# Mutations of a nanobody against a TfoX/Sxy family protein

Target, a TfoX/Sxy family protein from Alphaproteobacteria: MASPLSEDLAERIRAVLAGTGSLREVRMFGGLCFMLNGNMVAGTSKRGFLVRVGKDQHARALMRPDARSMEMSGRPMQGYVLVDPPPRDEQTLRDWLDLAVAFVKTLPPKPARSMQRRTL

Starting nanobody, numbered sequentially along its chain: DVQLQASGGGSVQAGGSLRLSCVASQNISNFLSMGWYRQVPGSQRERVALIADSLTSYAGSVEGRFTISRDNAKNSIYLQMNNLKPEDSAVYYCRAEGKGVYWGQGTQVTVSS

A model of the two together, with the target as the first chain:
Amino acid sequence: MASPLSEDLAERIRAVLAGTGSLREVRMFGGLCFMLNGNMVAGTSKRGFLVRVGKDQHARALMRPDARSMEMSGRPMQGYVLVDPPPRDEQTLRDWLDLAVAFVKTLPPKPARSMQRRTL
Amino acid sequence: DVQLQASGGGSVQAGGSLRLSCVASQNISNFLSMGWYRQVPGSQRERVALIADSLTSYAGSVEGRFTISRDNAKNSIYLQMNNLKPEDSAVYYCRAEGKGVYWGQGTQVTVSS
């Protein structure tokens, strides 16, 4: 269930990313995922603020005291950092997002896929 | 503790160029990122440019005119600012992100018409 804090964080992220290229929002996992050219750049969830910094930046990102590796099925996801609590300071939020956008822009675009296309 | 020392500000006519320098007291290769920010009185600091390893990012208003670079041997980052406009007038701050967030002292850039 999305919380008021999760919705507030999503609005802050949206404001920072305004004007960024092919940005798309996808609701999932009780939160909101922000996609740039089909690649996830950031998101919100009950677990906090998710940012994709890339594997080359991952170890240095974890030097931040509020940053942790994002895990899926008990496995760390390389290049994904969960920031908990989410940054209250606007500059800190912008800094995480700026880094994530810079990384994601190095990735090849991914086309969007419809769930209906996979129906058999 | 990390100290950042910014320099290279000054006054220039519109269309001119300036180069800012920021020297760190510690090895900059260990930082997650470094960058340049600017502030006009009454406003929040805004990101101008960011460098993380080989990744660079620029505010839309400066892209194509400003170039951020780093020199690990000199523990420095730079901001080459070309084709300056009056809108670029601000105090420019160097920032580093590692175990914490570190800010340098500002250096004033003034661009006259």

All structures and binding changes described here were computed, and none was measured.

1. The first design made the mutations L50M and S57R in CDR2 of the starting binder, which served as the running best. Leu50 had grazed the target's Asp98 and Leu99, and Ser57 the target's Ala102. The pair seemed, in the prediction, to hurt binding severely and was dropped. No reliable bound arrangement emerged. Longer side chains may have crowded the target's helix, but neither mutation could be blamed individually.

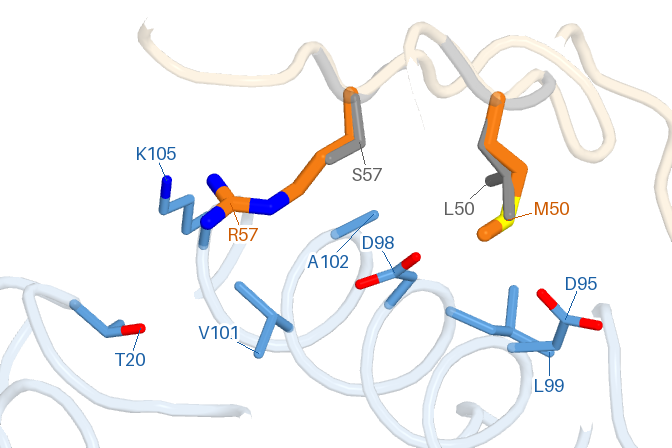
S57R and L50M overlaid on the earlier pose near the target's Asp98, Leu99 and Ala102, with old side chains gray, new ones orange and target residues blue. Throughout, dashed lines are the polar contacts of just the one model drawn; the text goes by what most predictions agree on, which may be fewer bonds.

2. R95N and K99L changed CDR3, where the binder's Arg95 had formed a salt bridge with the target's Asp95, and its Lys99 had rested against the target's Met63. Predicted binding was far worse than for the running best, and both mutations were discarded. The complex could not be modelled with confidence. Asparagine is short and neutral, so forfeiting the salt bridge was a plausible cause, although Lys99 had been lost too.

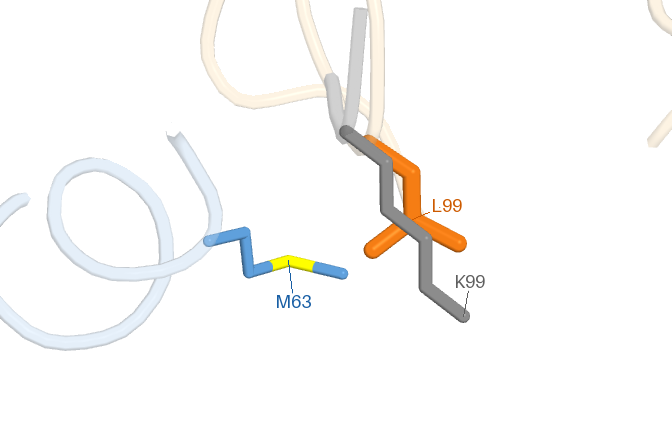
K99L overlaid on the earlier pose beside the target's Met63.

3. This design combined L32F in CDR1 with E97T in CDR3. Leu32 had packed against the target's Gln57, Arg60, Ala61, Trp96 and Leu99. Glu97 had made a salt bridge with the target's Arg64 while lying close to its negatively charged Asp95. The modelled complex was likely tighter, and the design became the running best. Phe32 exchanged the Gln57 contact for one with Arg64, while Thr97 only brushed Arg64 and Asp95. Elsewhere, the binder's Ala52 reached the target's Leu99, and the backbone of its Gly98 hydrogen-bonded to Arg64. Relief of charge repulsion may have outweighed the lost salt bridge, though the two mutations were not separated.

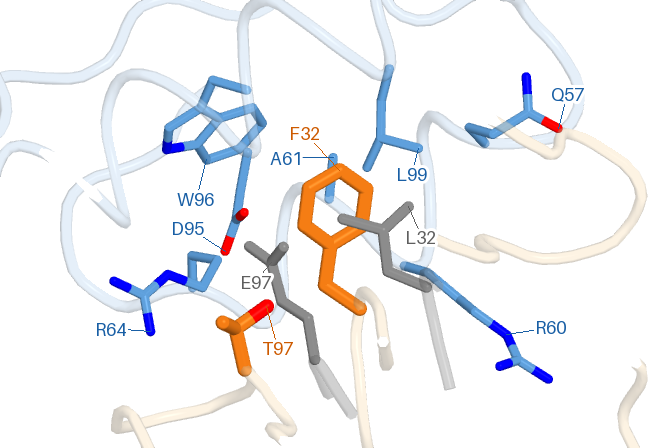
L32F and E97T with the target's Arg60, Ala61, Arg64, Asp95, Trp96 and Leu99.

4. D53E, L55K and S57D all fell in CDR2. Asp53 had formed a salt bridge with the target's Arg60, Leu55 had lain against its Gln57 and Phe103, and Ser57 against its Asp98. The combination amounted to a large predicted loss for binding and was set aside. With no dependable pose, only general chemistry offered reasons: lysine brought a charge toward the nonpolar Phe103, and aspartate could have been repelled by Asp98.

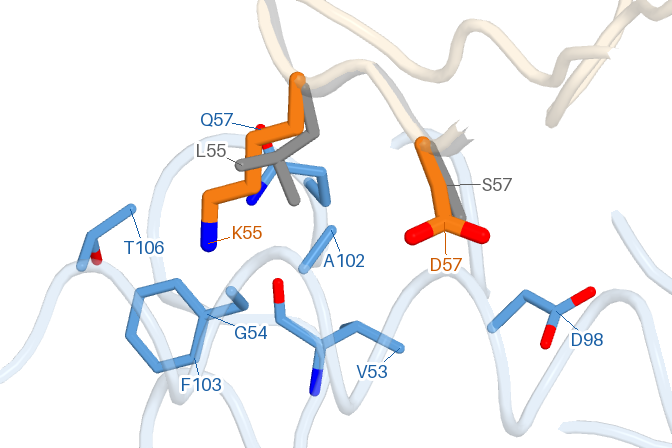
L55K and S57D overlaid on the earlier pose near the target's Gln57, Asp98 and Phe103.

5. Next came F32W, L50I and D53E. Phe32 had occupied the patch formed by the target's Arg60, Ala61, Arg64, Trp96 and Leu99. Leu50 had touched the target's Asp95, Asp98 and Leu99, and Asp53 had paired with its Arg60. Together the mutations seemed not to matter for computed binding, and the running best stood. Trp32 added contacts with the target's Val53 and Gln57, Ile50 lost Asp98, and Glu53 kept the salt bridge while packing against Gln57 and Arg60. The patch apparently had room for a larger ring, but the added contacts brought no net benefit.

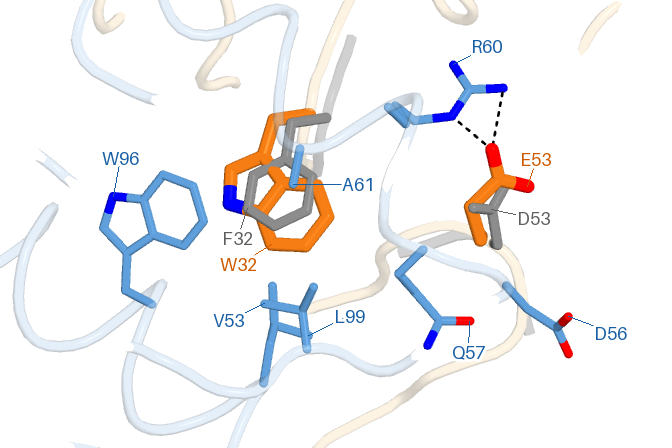
F32W and D53E among the target's Val53, Gln57, Arg60, Ala61, Trp96 and Leu99.

6. S29N in CDR1 was joined to D53E and L55I. Ser29 had barely reached the target's Arg60 and Met63, Asp53 had held the salt bridge to Arg60, and Leu55 had contacted the target's Gln57 and Phe103. Predicted binding was better, and all three mutations entered the running best. Asn29 lay against Arg60 and hydrogen-bonded to it, including through the backbone. Glu53 retained the bridge and packed on the target's Asp56 and Gln57, while Ile55 added the target's Leu99. The binder's unchanged Ser54 gained hydrogen bonds to Asp56 and Gln57. A closer fit of CDR2 may have helped, but the credit could not be divided.

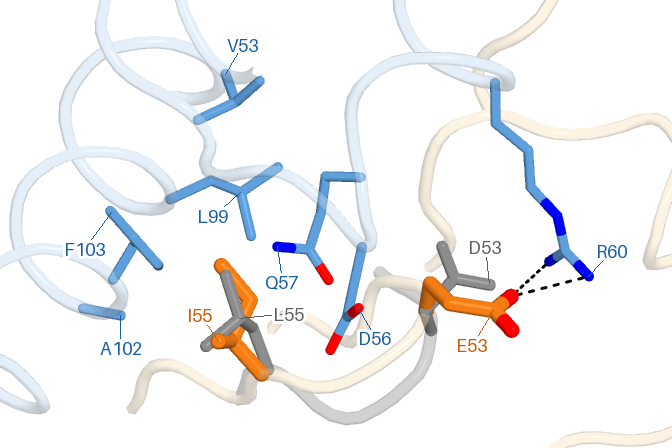
L55I and D53E with the target's Asp56, Gln57, Arg60, Leu99 and Phe103.

7. F32L alone restored the original residue at binder position 32, where phenylalanine had touched the target's Arg60, Ala61, Arg64, Trp96 and Leu99. The resulting complex was predicted to be tighter, and this design became the running best. Leu32 kept all five partners and added Gln57, and the binder's Thr97 settled against Arg64. The binder's Asn29 lost its packing and one hydrogen bond with Arg60, and its Tyr37 lost a hydrogen bond to the target's Gln91. Leucine probably fitted the patch better than a rigid ring. This hinted that E97T had driven the gain in design 3, although the surrounding sequence had since changed.

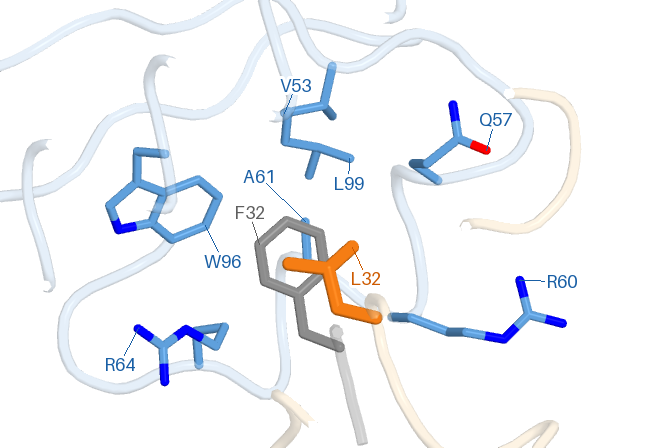
F32L among the target's Gln57, Arg60, Ala61, Arg64, Trp96 and Leu99.

8. S54F replaced a CDR2 serine that had hydrogen-bonded to the target's Asp56 and Gln57. It was a heavy loss for modelled binding, and serine was retained. Phe54 touched only Asp56 and made none of those bonds. The binder's Leu32 and Ala52 also lost contact with Gln57, and its Glu53 with Asp56, while Tyr37 and Thr97 gained hydrogen bonds to the target's Asp95. A bulky nonpolar ring at this polar site seemed to have shifted the binder.

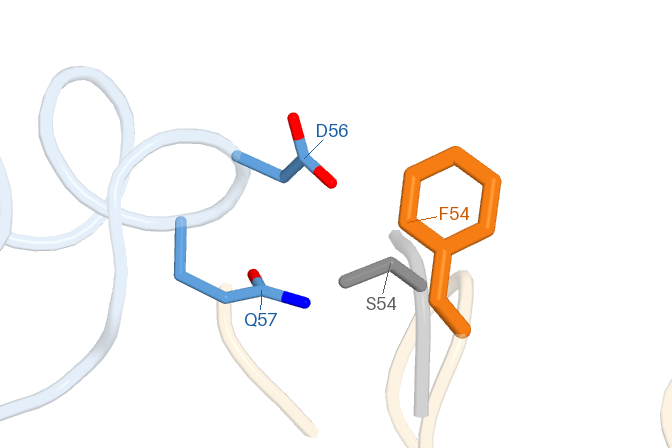
S54F beside the target's Asp56 and Gln57.

9. S57W, G98E and K99L altered three binder residues with only glancing contacts: Ser57 with the target's Ala102, Gly98 with its Met63 and Arg64, and Lys99 with those two and Pro65. The set appeared to hurt predicted binding badly and was rejected. No trustworthy pose was obtained. Tryptophan may have been too large, or CDR3 may have needed glycine's flexibility, but the sparse original contacts did not explain the loss.

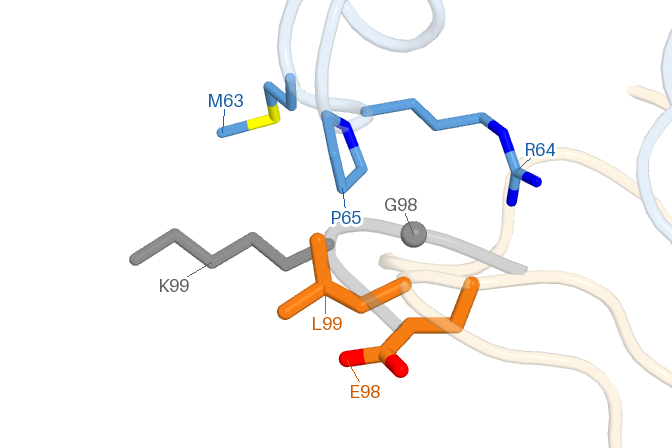
K99L and G98E near the target's Met63, Arg64 and Pro65.

10. L32R changed the binder leucine that had nestled among the target's Gln57, Arg60, Ala61, Arg64, Trp96 and Leu99. Against the running best, computed binding was much worse, so leucine stayed. The variant had no convincing placement on the target. Arginine would have brought a positive charge into a partly hydrophobic patch flanked by two target arginines, probably incurring both repulsion and the cost of shedding water.

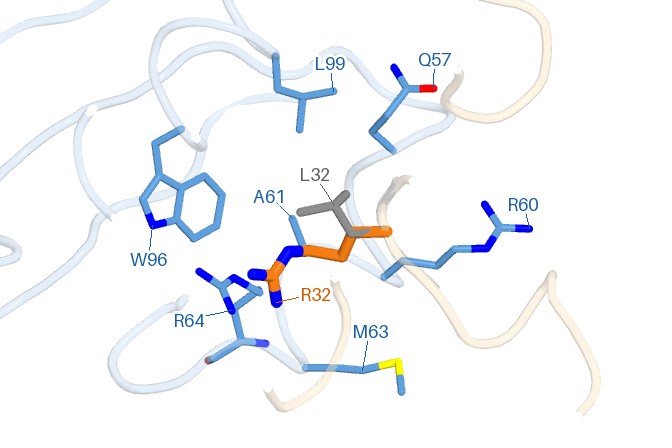
L32R overlaid on the earlier pose among the target's Arg60, Ala61, Arg64, Trp96 and Leu99.

11. F31Y, E53Q and T97S made one conservative change in each CDR. Phe31 had skimmed the target's Arg60, Glu53 had formed a salt bridge with it and contacted Asp56 and Gln57, and Thr97 had packed against the target's Arg64. The modelled complex was likely far looser, and the mutations were not kept. Tyr31 remained marginal. Gln53 still touched the same three residues but could not form the salt bridge, Ser97 barely met Arg64, and the binder's Leu50 left the target's Leu99. The missing charge was a reasonable suspect, as was the missing methyl group of threonine.

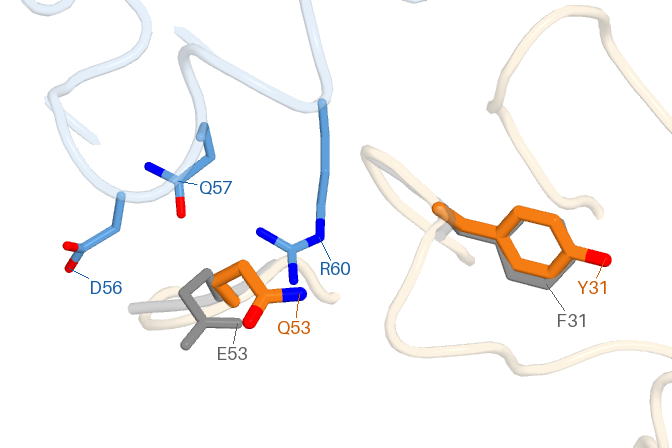
E53Q and F31Y with the target's Asp56, Gln57 and Arg60.

12. G98E and K99I were made together in CDR3, where Gly98 and Lys99 had lightly touched the target's Met63 and Arg64, and Lys99 also its Pro65. They proved a large loss for predicted binding and were abandoned. Glu98 only grazed the target's Arg60, Met63 and Arg64, forming no salt bridge, and Ile99 found no stable partner. The binder's Leu32 and Thr97 both lost their packing on Arg64, despite new contacts elsewhere. An altered loop shape may have disturbed these neighbours.

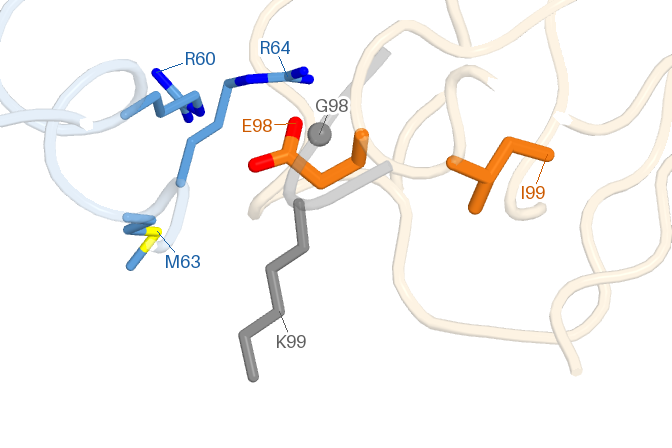
K99I and G98E near the target's Arg60, Met63 and Arg64, with the old binder overlaid on the new pose.

13. This design carried L32H, I55A and G100Y. Leu32 had filled the patch around the target's Trp96 and Leu99, Ile55 had packed against its Gln57, Ala102 and Phe103, and Gly100 had just reached its Arg64. The mutations seemed very damaging to computed binding, and none was carried forward. The binding geometry was left uncertain. Polar histidine and small alanine could each have weakened a hydrophobic contact, while tyrosine might have strained CDR3.

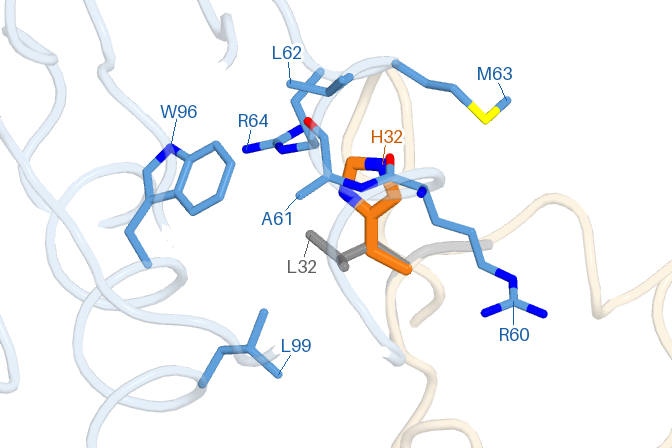
L32H overlaid on the earlier pose near the target's Arg60, Ala61, Arg64, Trp96 and Leu99.

14. S54N exchanged the binder serine bonded to the target's Asp56 and Gln57 for a somewhat larger polar residue. Predicted binding was about equivalent, and the running best was unchanged. Asn54 kept a hydrogen bond to Asp56 but none to Gln57. Serine's bonds to Gln57 therefore appeared dispensable, which suggested that phenylalanine had failed in design 8 through its bulk or nonpolar character.

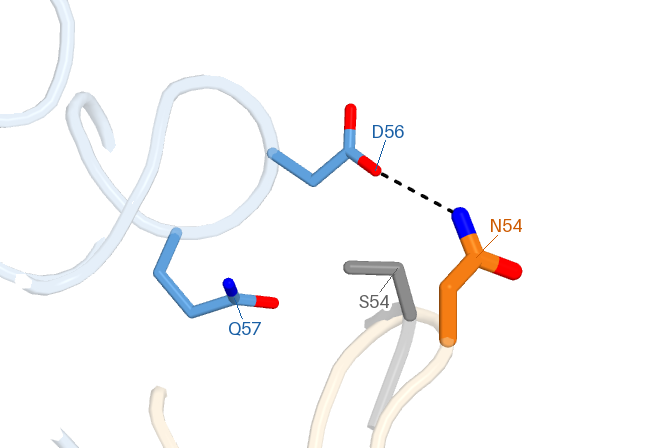
S54N beside the target's Asp56 and Gln57.

15. L32I substituted an isomer for the binder leucine that had contacted the target's Gln57, Arg60, Ala61, Arg64, Trp96 and Leu99. The complex was expected to be much looser, and leucine was kept. Ile32 retained Arg60, Ala61 and Arg64 but lost Gln57, Trp96 and Leu99. The binder's Leu50 also lost the target's Leu99, its Glu53 lost a backbone hydrogen bond to Gln57, and its Arg70 came near the like-charged Arg60. Isoleucine branches closer to the backbone, which probably kept it from the hydrophobic residues that leucine, phenylalanine and tryptophan had all reached.

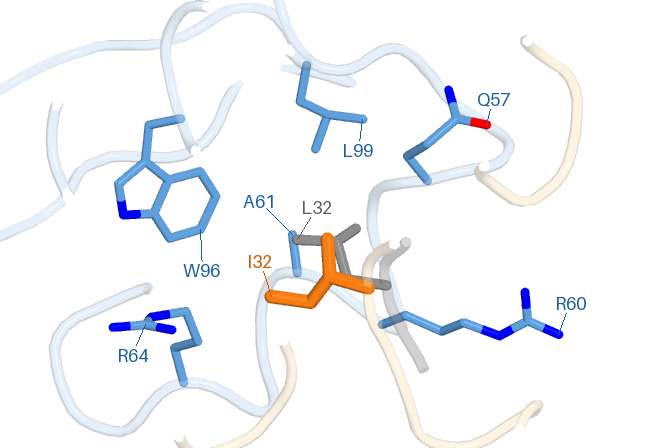
L32I with the target's Gln57, Arg60, Ala61, Arg64, Trp96 and Leu99.

16. A52V enlarged a CDR2 alanine that had rested against the target's Gln57. This was a major loss for binding in the prediction, and alanine remained. Val52 itself made more contacts, adding the target's Leu99 and Ala102. However, the binder's Leu32 lost Trp96, its Leu50 lost Leu99 and its Glu53 lost Asp56, while its Arg47 approached the target's like-charged Arg94. The extra bulk may have acted as a wedge, displacing more valuable contacts than it created.

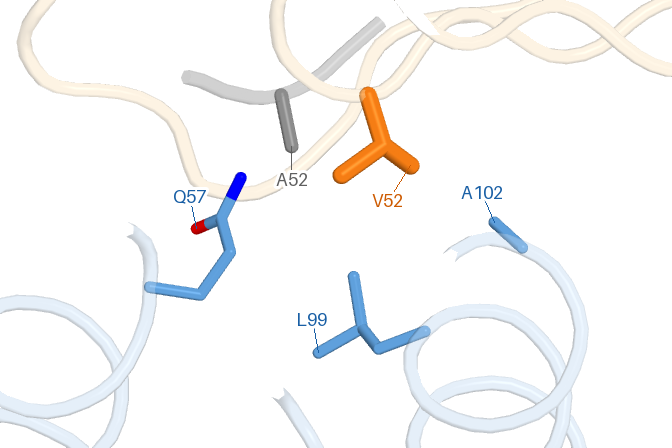
A52V with the target's Gln57, Leu99 and Ala102.

17. S54D placed a negative charge where the binder's serine had hydrogen-bonded to the target's Asp56 and Gln57. It seemed to make little difference to predicted binding and was not adopted. Asp54 made no lasting contact with the target. Neighbouring binder residues readjusted: Ala52 and Glu53 lost contacts with Gln57, Glu53 packed against the target's Arg60, and the Phe31 backbone hydrogen-bonded to Arg60. Position 54 apparently could lose its contacts altogether, provided the residue remained small and polar.

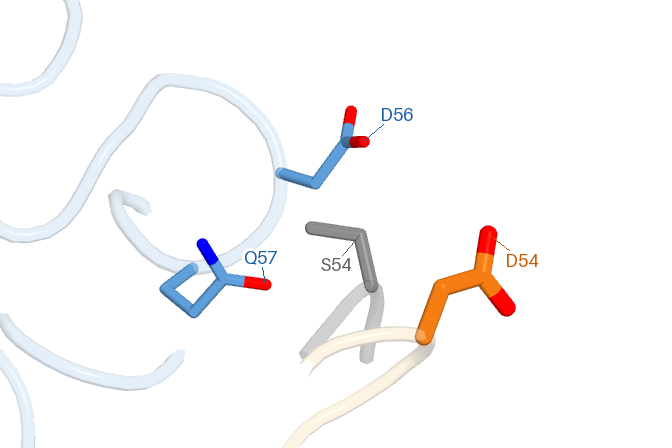
S54D beside the target's Asp56 and Gln57.

The best design overall was design 7, which differed from the start by S29N, D53E, L55I and E97T. Its interface was modelled with confidence, and its predicted binding was far better than that of the starting nanobody.

Final sequence: DVQLQASGGGSVQAGGSLRLSCVASQNINNFLSMGWYRQVPGSQRERVALIAESITSYAGSVEGRFTISRDNAKNSIYLQMNNLKPEDSAVYYCRATGKGVYWGQGTQVTVSS

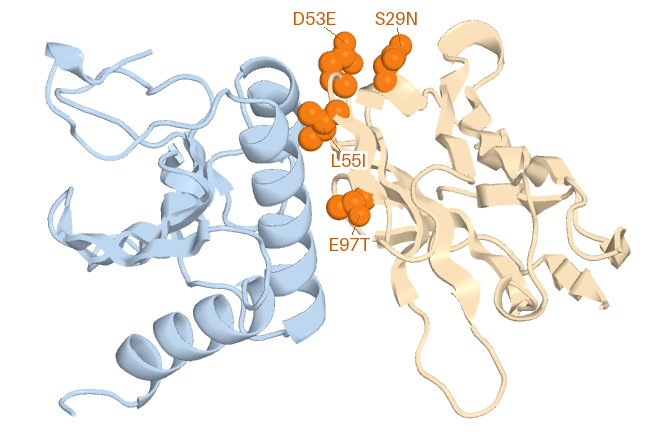
The whole final complex, with the target pale blue, the binder pale orange and side chains that differ from the start shown as orange spheres.

On this largely helical site, the predictions favored a hydrophobic anchor bordered by complementary charges. Leucine served best at binder position 32, reaching the target's Trp96 and Leu99 between Arg60 and Arg64. Aromatic residues were accommodated there, whereas arginine and isoleucine were strongly disfavored. The binder's Leu50 and Ile55 extended the nonpolar contact to the target's Leu99, Ala102 and Phe103, and position 52 was better left as alanine than enlarged to valine.

Around this core, the favored design paired an acid at binder position 53 with the target's Arg60, which also took a backbone hydrogen bond from Asn29. The binder's Arg47 and Arg95 paired with the target's Asp98 and Asp95, respectively. Neutral threonine at binder position 97 packed on Arg64 without placing a negative charge near Asp95. Position 54 accepted small polar residues but not phenylalanine. The predictions also argued for leaving the binder's Ser57, Gly98 and Lys99 alone, since every design that changed them fared far worse, although none of those mutations was tested singly.